# A nanobody against bacterial aspartate 1-decarboxylase

A phenylalanine stands out in this site on bacterial aspartate 1-decarboxylase: an aromatic ring in a loop, immediately after two acidic aspartates. The binder was a 123-residue nanobody, numbered here sequentially rather than by an antibody scheme. All complexes were modeled and all outcomes predicted from them, with nothing measured.

Target sequence: MKIEVLKSKLQQVNVTEANLAYRGSITIDEDLMDEADMHEWELVHVNNATNGTRLITYILKGRRGSGEILMNGGAALHAKKGDKIHILSFCSIKKSKAKSHEPIIILTDDFNKVIGKKRQVKNEKISINN

Starting nanobody: QVQLQESGGGLVQAGSSLRLACAATGSTSSLLVMGWYRQAPGKQRGMVAIIQDDGRTNYADSVKGRFTISRDNAKNTVYLQMNSLKPEDTATYYCHAVEDIVIAGDEWWEKYWGQGTQVTVSS

The two are predicted to dock like this:
Amino acid sequence: MKIEVLKSKLQQVNVTEANLAYRGSITIDEDLMDEADMHEWELVHVNNATNGTRLITYILKGRRGSGEILMNGGAALHAKKGDKIHILSFCSIKKSKAKSHEPIIILTDDFNKVIGKKRQVKNEKISINN
Amino acid sequence: QVQLQESGGGLVQAGSSLRLACAATGSTSSLLVMGWYRQAPGKQRGMVAIIQDDGRTNYADSVKGRFTISRDNAKNTVYLQMNSLKPEDTATYYCHAVEDIVIAGDEWWEKYWGQGTQVTVSS
Repeated sequence: MKIEVLKSKLQQVNVTEANLAYRGSITIDEDLMDEADMHEWELVHVNNATNGTRLITYILKGRRGSGEILMNGGAALHAKKGDKIHILSFCSIKKSKAKSHEPIIILTDDFNKVIGKKRQVKNEKISINN
Repeated sequence: QVQLQESGGGLVQAGSSLRLACAATGSTSSLLVMGWYRQAPGKQRGMVAIIQDDGRTNYADSVKGRFTISRDNAKNTVYLQMNSLKPEDTATYYCHAVEDIVIAGDEWWEKYWGQGTQVTVSS
């Protein structure tokens, strides 16, 4: 039995442009794609942390090193320049591999440049104060 | 609220060294990343050096071999040793930190900036 699990996430990246007149997609700087193991045409989920919307689309390659994250076509209806989004890629694994699975989590700066990888979100207890 | 206090900037001649320090206060959890960015007039702010809480580092190509970043996790303080300074290193240097927090039951990364310290390298 196979299950769908998080493969990689670009967490809290900034939308650099939203263009309704283009084909529906998300354009991602190729440096970010390489670090997150994401490929052109790959299906991704996009969660907008600024406005709470979610969509599913596919990736187009962006200019390497540009920091660009472009919301194109129908995706542009769900975001504007300056919004913070999470871009999630998933994979299918055997259920028996689930406990050893480690998703790739990419940390970026405010300019969409990679500044770290976090191999997993900690499973420690989290207190919510105030 | 994390607050970042920078120190150690100044005016020096080319070939000199400086050591920057940045102390973080007000953190309720460990800081995932601490580091230094710089911005020269007319340029975008860019990464100089960063260090993760497990000690992994990353440097801009222009400073590799000359600058060394380190951190003291017990003091939440990051240091940048800048050797063999060049006029092109002239910039405002900003401390940066990333805190791992929880918002509405989800992990969130809060990003903080210091007010900046000037480093000027004359010929």

That phenylalanine, target F111, lay against binder framework residues Y37 and R45, while Y37 and W113 hydrogen-bonded to target D109 and D110, respectively. Binder CDR1 and CDR2 met target L107 and I115, and CDR3 reached target Q11, Q12 and K118. Each variant was made from the template, meaning the best design at that point, and compared with it. All mutations were in the binder.

## Around target L107 and I115

V33→L in CDR1 with I50→W in CDR2 ranked far lower. Binder V33 had rested on target L107 and I50 on target I115, whereas the variant could not be placed reliably. Enlarging both side chains may have overcrowded this hydrophobic patch.

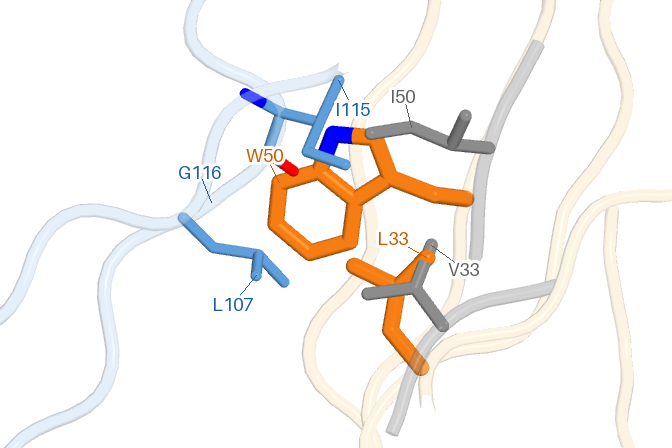
I50→W and V33→L near target L107, I115 and G116, with old side chains in gray, new ones in orange and target residues in blue. These views use one predicted model apiece and draw its polar contacts as dashes; the text counts only contacts that most of the models share.

L32→P in CDR1 with K111→H in CDR3 was predicted to be deleterious. Binder L32 had only grazed target K118, and proline made no consistent contact. H111 lay against target D109, giving up the lysine's hydrogen bond to the target T108 backbone. Binder R56 also lost its bond to the target K117 backbone, and binder W109 left target I105 and I106. Proline may have distorted CDR1, though the two effects could not be separated.

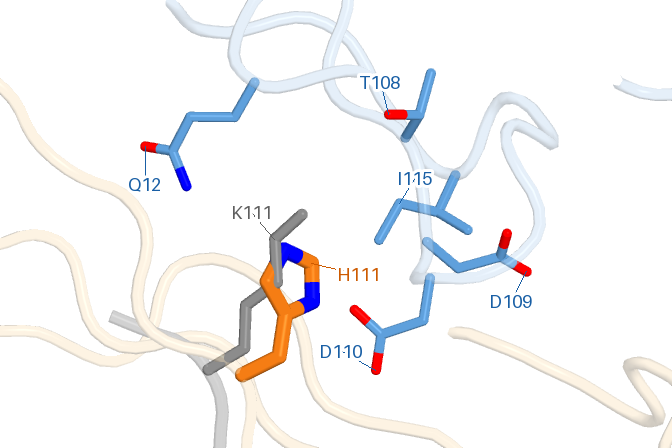
K111→H near target T108, D109 and D110.

With V33→K alone, predicted affinity was much lower. The valine's contact with target L107 gave way to a complex with no dependable arrangement. A charged amine is costly to bury among hydrocarbon side chains, which was the likely problem.

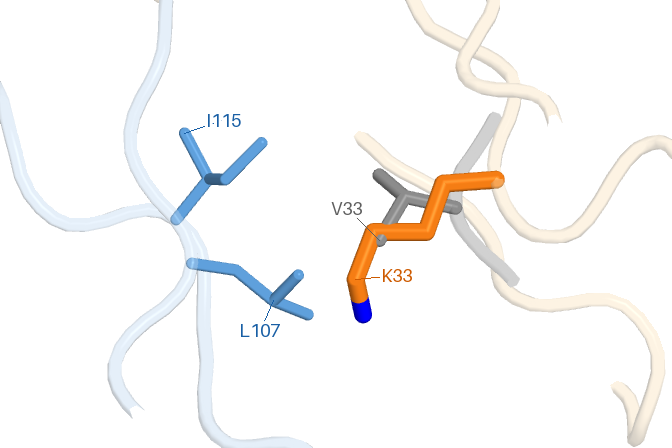
V33→K beside target L107 and I115.

V33→L with W109→F in CDR3 ranked about level, so the template stayed. The binder shifted, L33 met target I115 instead of L107, and binder R56 lost its backbone bond. F109 kept the tryptophan's contacts with target Q11 and L107 and its backbone hydrogen bond to target Q12, but left I105 and I106. Leucine could evidently fit at 33, making I50→W the likelier culprit earlier.

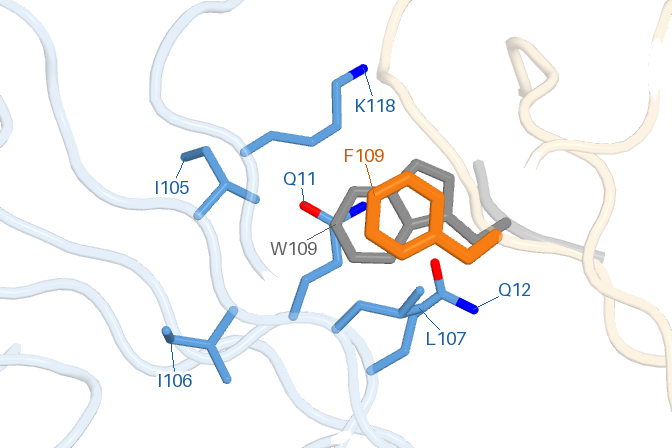
W109→F among target Q11, Q12, I105, I106 and L107.

## CDR3 along target Q11, Q12 and K118

D100→E with W108→P, both in CDR3, lowered predicted affinity. Binder D100 had formed a salt bridge with target K118, and W108 had covered target Q12, A49 and K84. The model of the variant was too uncertain to assign contacts. Proline restricts the backbone and lacks an amide hydrogen, so it was a plausible cause.

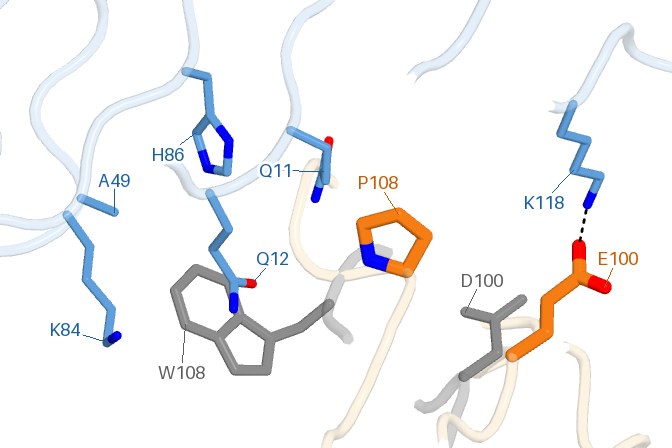
W108→P and D100→E near target Q12, A49, K84 and K118.

The pair W108→Y and W109→I was predicted to be neutral and was not kept. Of the old packing partners, binder Y108 retained only target A49, while I109 lay against target Q11 and Q12 and preserved the backbone bond to Q12. Binder V33 and Y37 also lost their packing on target L107 and F111. Neither tryptophan appeared essential.

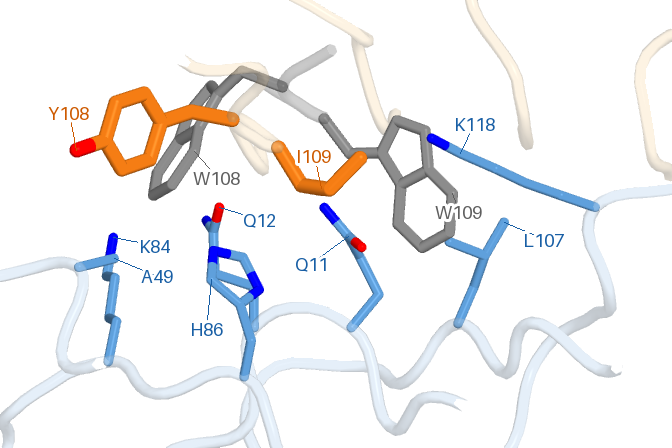
W109→I and W108→Y near target Q11, Q12, A49 and L107.

Q52→E in CDR2 with E107→D in CDR3 left the ranking essentially unchanged. Binder E52 settled against target G116, which glutamine had only brushed. D107 kept the salt bridge to target K118 and added a backbone hydrogen bond to target Q11. These gains may have been offset as binder V102 left target I126 and W108 left target K84.

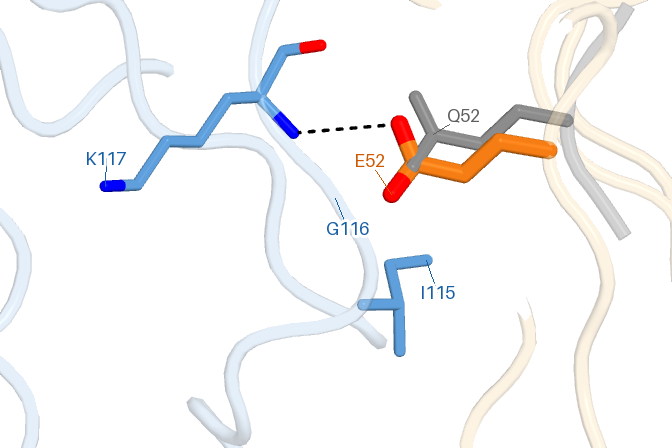
Q52→E beside target I115, G116 and K117.

E107→F with K111→H ranked higher and became the template. Binder F107 gave up the salt bridge to target K118 and only skimmed target Q11 and Q12. H111 exchanged the bond to the target T108 backbone for packing against target D109 and D110, carboxylates that can suit a polar ring. The binder's V33 contact with target L107 and R56 bond to target K117 were lost. These contacts did not clearly explain the gain, and neither mutation could take sole credit. Still, histidine's presence here cast more suspicion on L32→P in the earlier pairing.

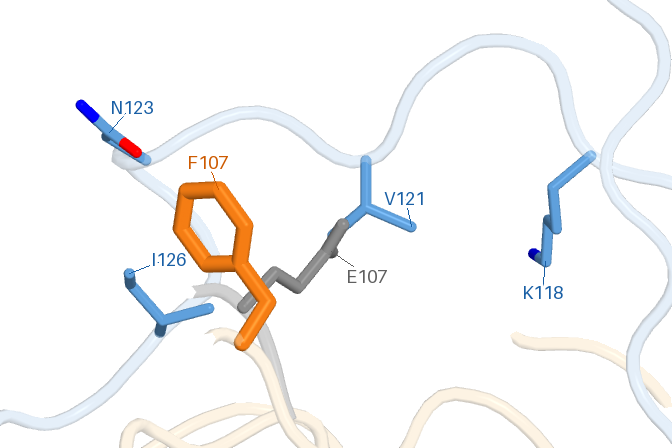
E107→F near target K118, V121, N123 and I126.

## The target L107 patch from CDR1 and CDR3

V33→F was predicted to be deleterious. The ring reached target L107, with which valine now had only marginal contact, but the binder moved. Although binder W108 gained target H86 and W109 gained target Q12, V98 lost target L107 and W109 lost target I105 and I106. The ring was probably too bulky to fit without displacing other contacts.

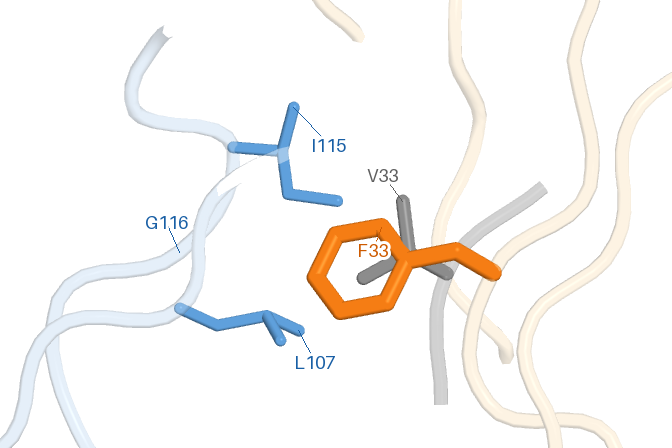
V33→F beside target L107, I115 and G116.

W109→N raised predicted affinity and was carried forward. Asparagine kept the backbone hydrogen bond to target Q12 while shedding the tryptophan's packing on target Q11, I105, I106 and L107. The binder repositioned: V98 left target L107, V33 met target I115, and Q52 lay against target G116 and hydrogen-bonded to the K117 backbone. A small polar residue may have suited the neighboring glutamines and let CDR2 seat more closely.

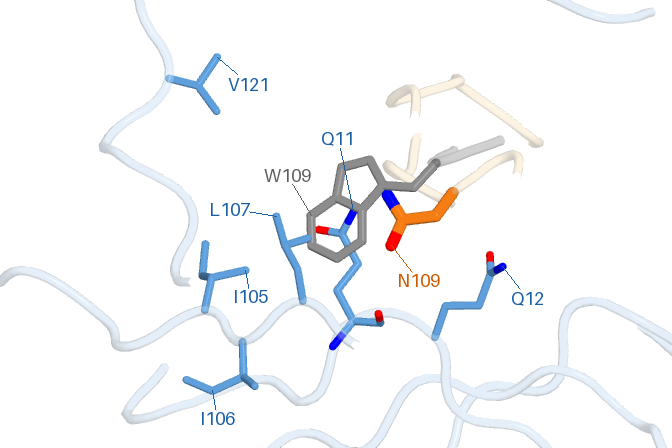
W109→N near target Q11, Q12, I105, I106 and L107.

## CDR3 toward target H86 and I126

Combining F107→L with E110→M in CDR3 ranked far lower. In the new template, binder F107 lay against target I126 and made a backbone hydrogen bond to target H86. Leucine lost both, bonding through its backbone to target Q11 instead, and neither residue at binder 110 held a lasting contact. The binder shifted, bringing N109 onto target L107 but pulling Q52 and R56 off the target G116–K117 stretch. That wider disruption may explain the size of the drop.

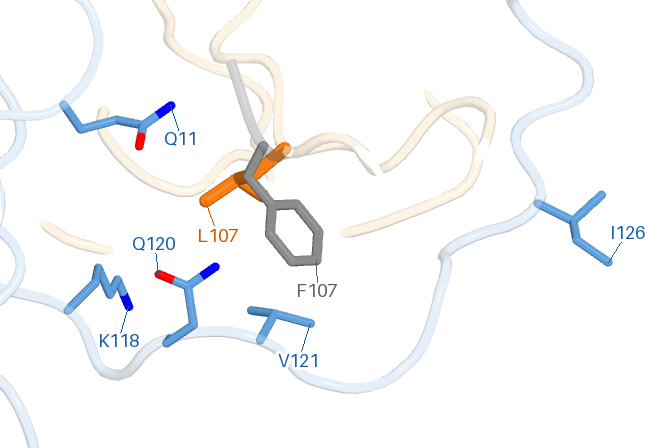
F107→L near target Q11, K118, V121 and I126.

For S29→L in CDR1 with F107→M, predicted affinity was lower. Binder S29 had been faintly in touch with target S127, and leucine found no regular partner. M107 preserved the backbone bond to target H86 but not the packing on I126, suggesting that a flexible chain was a poor substitute for the ring.

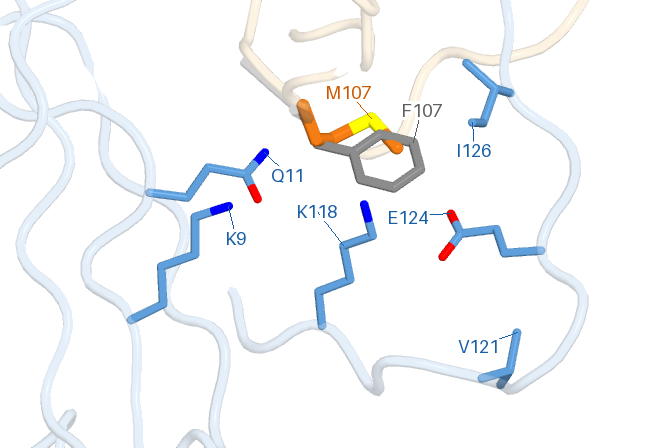
F107→M near target K118, V121, E124 and I126.

V102→I with F107→A, both in CDR3, also ranked lower. Binder 102 went from glancing contact with target I126, S127 and I128 to glancing contact with E124, and binder N109 gained packing on target Q12. Alanine kept the bond to target H86 and lost I126. Every replacement of F107 thus lost that packing, which pointed to a role for the ring, although each came with a second mutation.

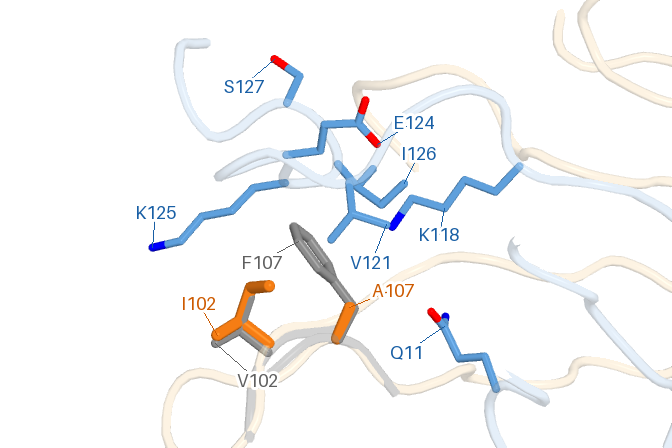
F107→A and V102→I near target V121, E124, I126 and S127.

## Target K118 and the strand facing CDR2

D100→N with I103→V in CDR3 was predicted to be deleterious. Binder D100 had hydrogen-bonded to target Q11 and paired with target K118, whereas the uncharged amide only brushed Q11. V103 lost the isoleucine's faint contact with target N130. Binder N109 gained hydrogen bonds to target Q11 and binder R56 moved away from the like-charged target R119, but the missing salt bridge probably mattered more.

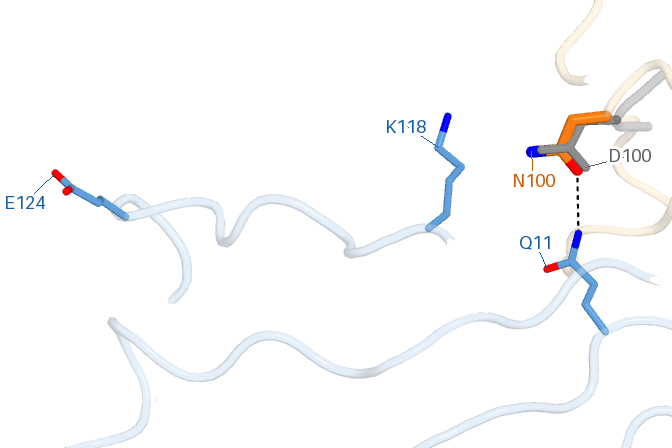
D100→N near target Q11, K118 and E124.

N58→K in CDR2 with D100→E was predicted to be beneficial, and both mutations entered the template. Binder N58 had no settled partner, while the longer lysine reached the target V114 backbone with a hydrogen bond. E100 kept the Q11 bond and K118 salt bridge and added packing against K118, plausibly through its extra methylene. Binder N109 again bonded to target Q11. Either mutation could have driven the gain, and the tolerance of glutamate here further implicated W108→P in the earlier pairing.

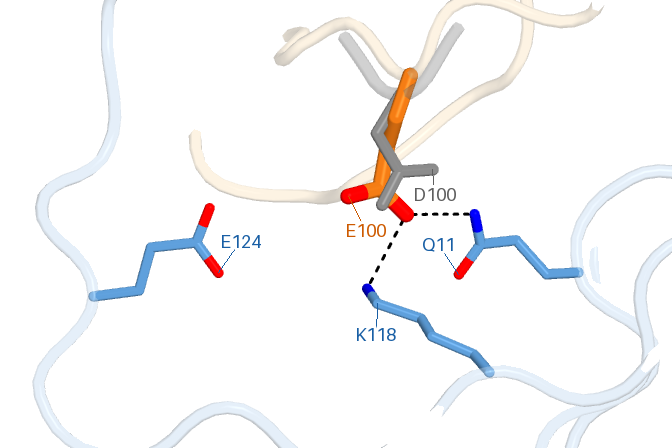
D100→E near target Q11, K118 and E124.

I50→V with D54→R, both in CDR2, made no appreciable difference to predicted affinity and was not adopted. Valine still lay on target I115, as isoleucine had. Binder D54 had packed and formed a salt bridge with target R119, which arginine scarcely contacted. Binder R56 lost its bond to the target K117 backbone but also its proximity to R119, so the relief of repulsion may have partly compensated.

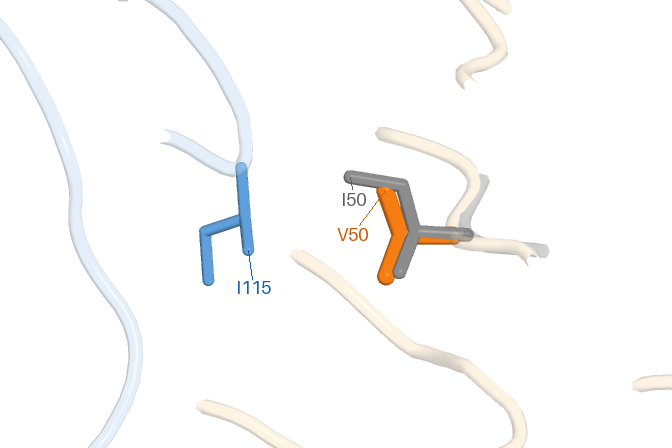
I50→V beside target I115.

## The surface around target A49

S30→N in CDR1 with W108→Q ranked about the same, leaving the template in place. Neither residue at binder 30 engaged the target consistently. W108 had spread over target Q12, A49, K84, I85 and H86, while glutamine kept only A49, and binder D106 switched its salt bridge from target K9 to target R54. As with tyrosine earlier, the tryptophan's broad footprint seemed dispensable.

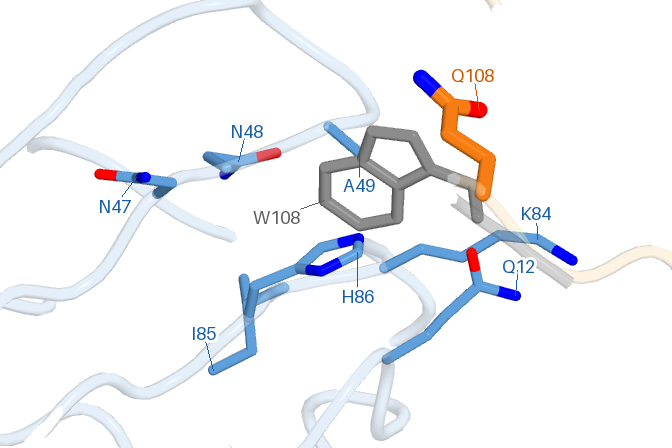
W108→Q near target Q12, A49, K84, I85 and H86.

## What this target wants

The best design carried N58→K, D100→E, E107→F, W109→N and K111→H. It ranked far higher than the starting nanobody, and its interface was modeled with confidence.

Final nanobody: QVQLQESGGGLVQAGSSLRLACAATGSTSSLLVMGWYRQAPGKQRGMVAIIQDDGRTKYADSVKGRFTISRDNAKNTVYLQMNSLKPEDTATYYCHAVEEIVIAGDFWNEHYWGQGTQVTVSS

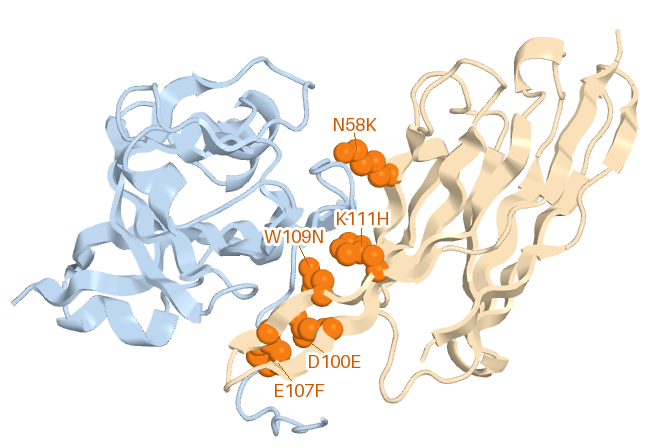
The final complex, with the target in pale blue, the binder in pale orange and side chains that differ from the start as orange spheres.

The predictions favored modest aliphatic side chains at binder 33 and 50, facing target I115, and an acid at binder 100 for target K118. They favored phenylalanine at binder 107 against target I126, and asparagine at binder 109, hydrogen-bonding to target Q11 and Q12. Binder K58, reaching the target V114 backbone, and H111, against target D109 and D110, belonged to beneficial pairs but were never tested alone. Binder Y37, R45 and W113 held the target D109–F111 loop in the final model, though they were never varied.

Binder 108 accepted tyrosine or glutamine, and the salt bridge at binder 54 appeared optional. The predictions argued most directly against lysine or phenylalanine at binder 33. From paired mutations, they also cautioned against tryptophan at binder 50, proline at 32 or 108, removing the charge at 100, and replacing the ring at 107 with leucine, methionine or alanine.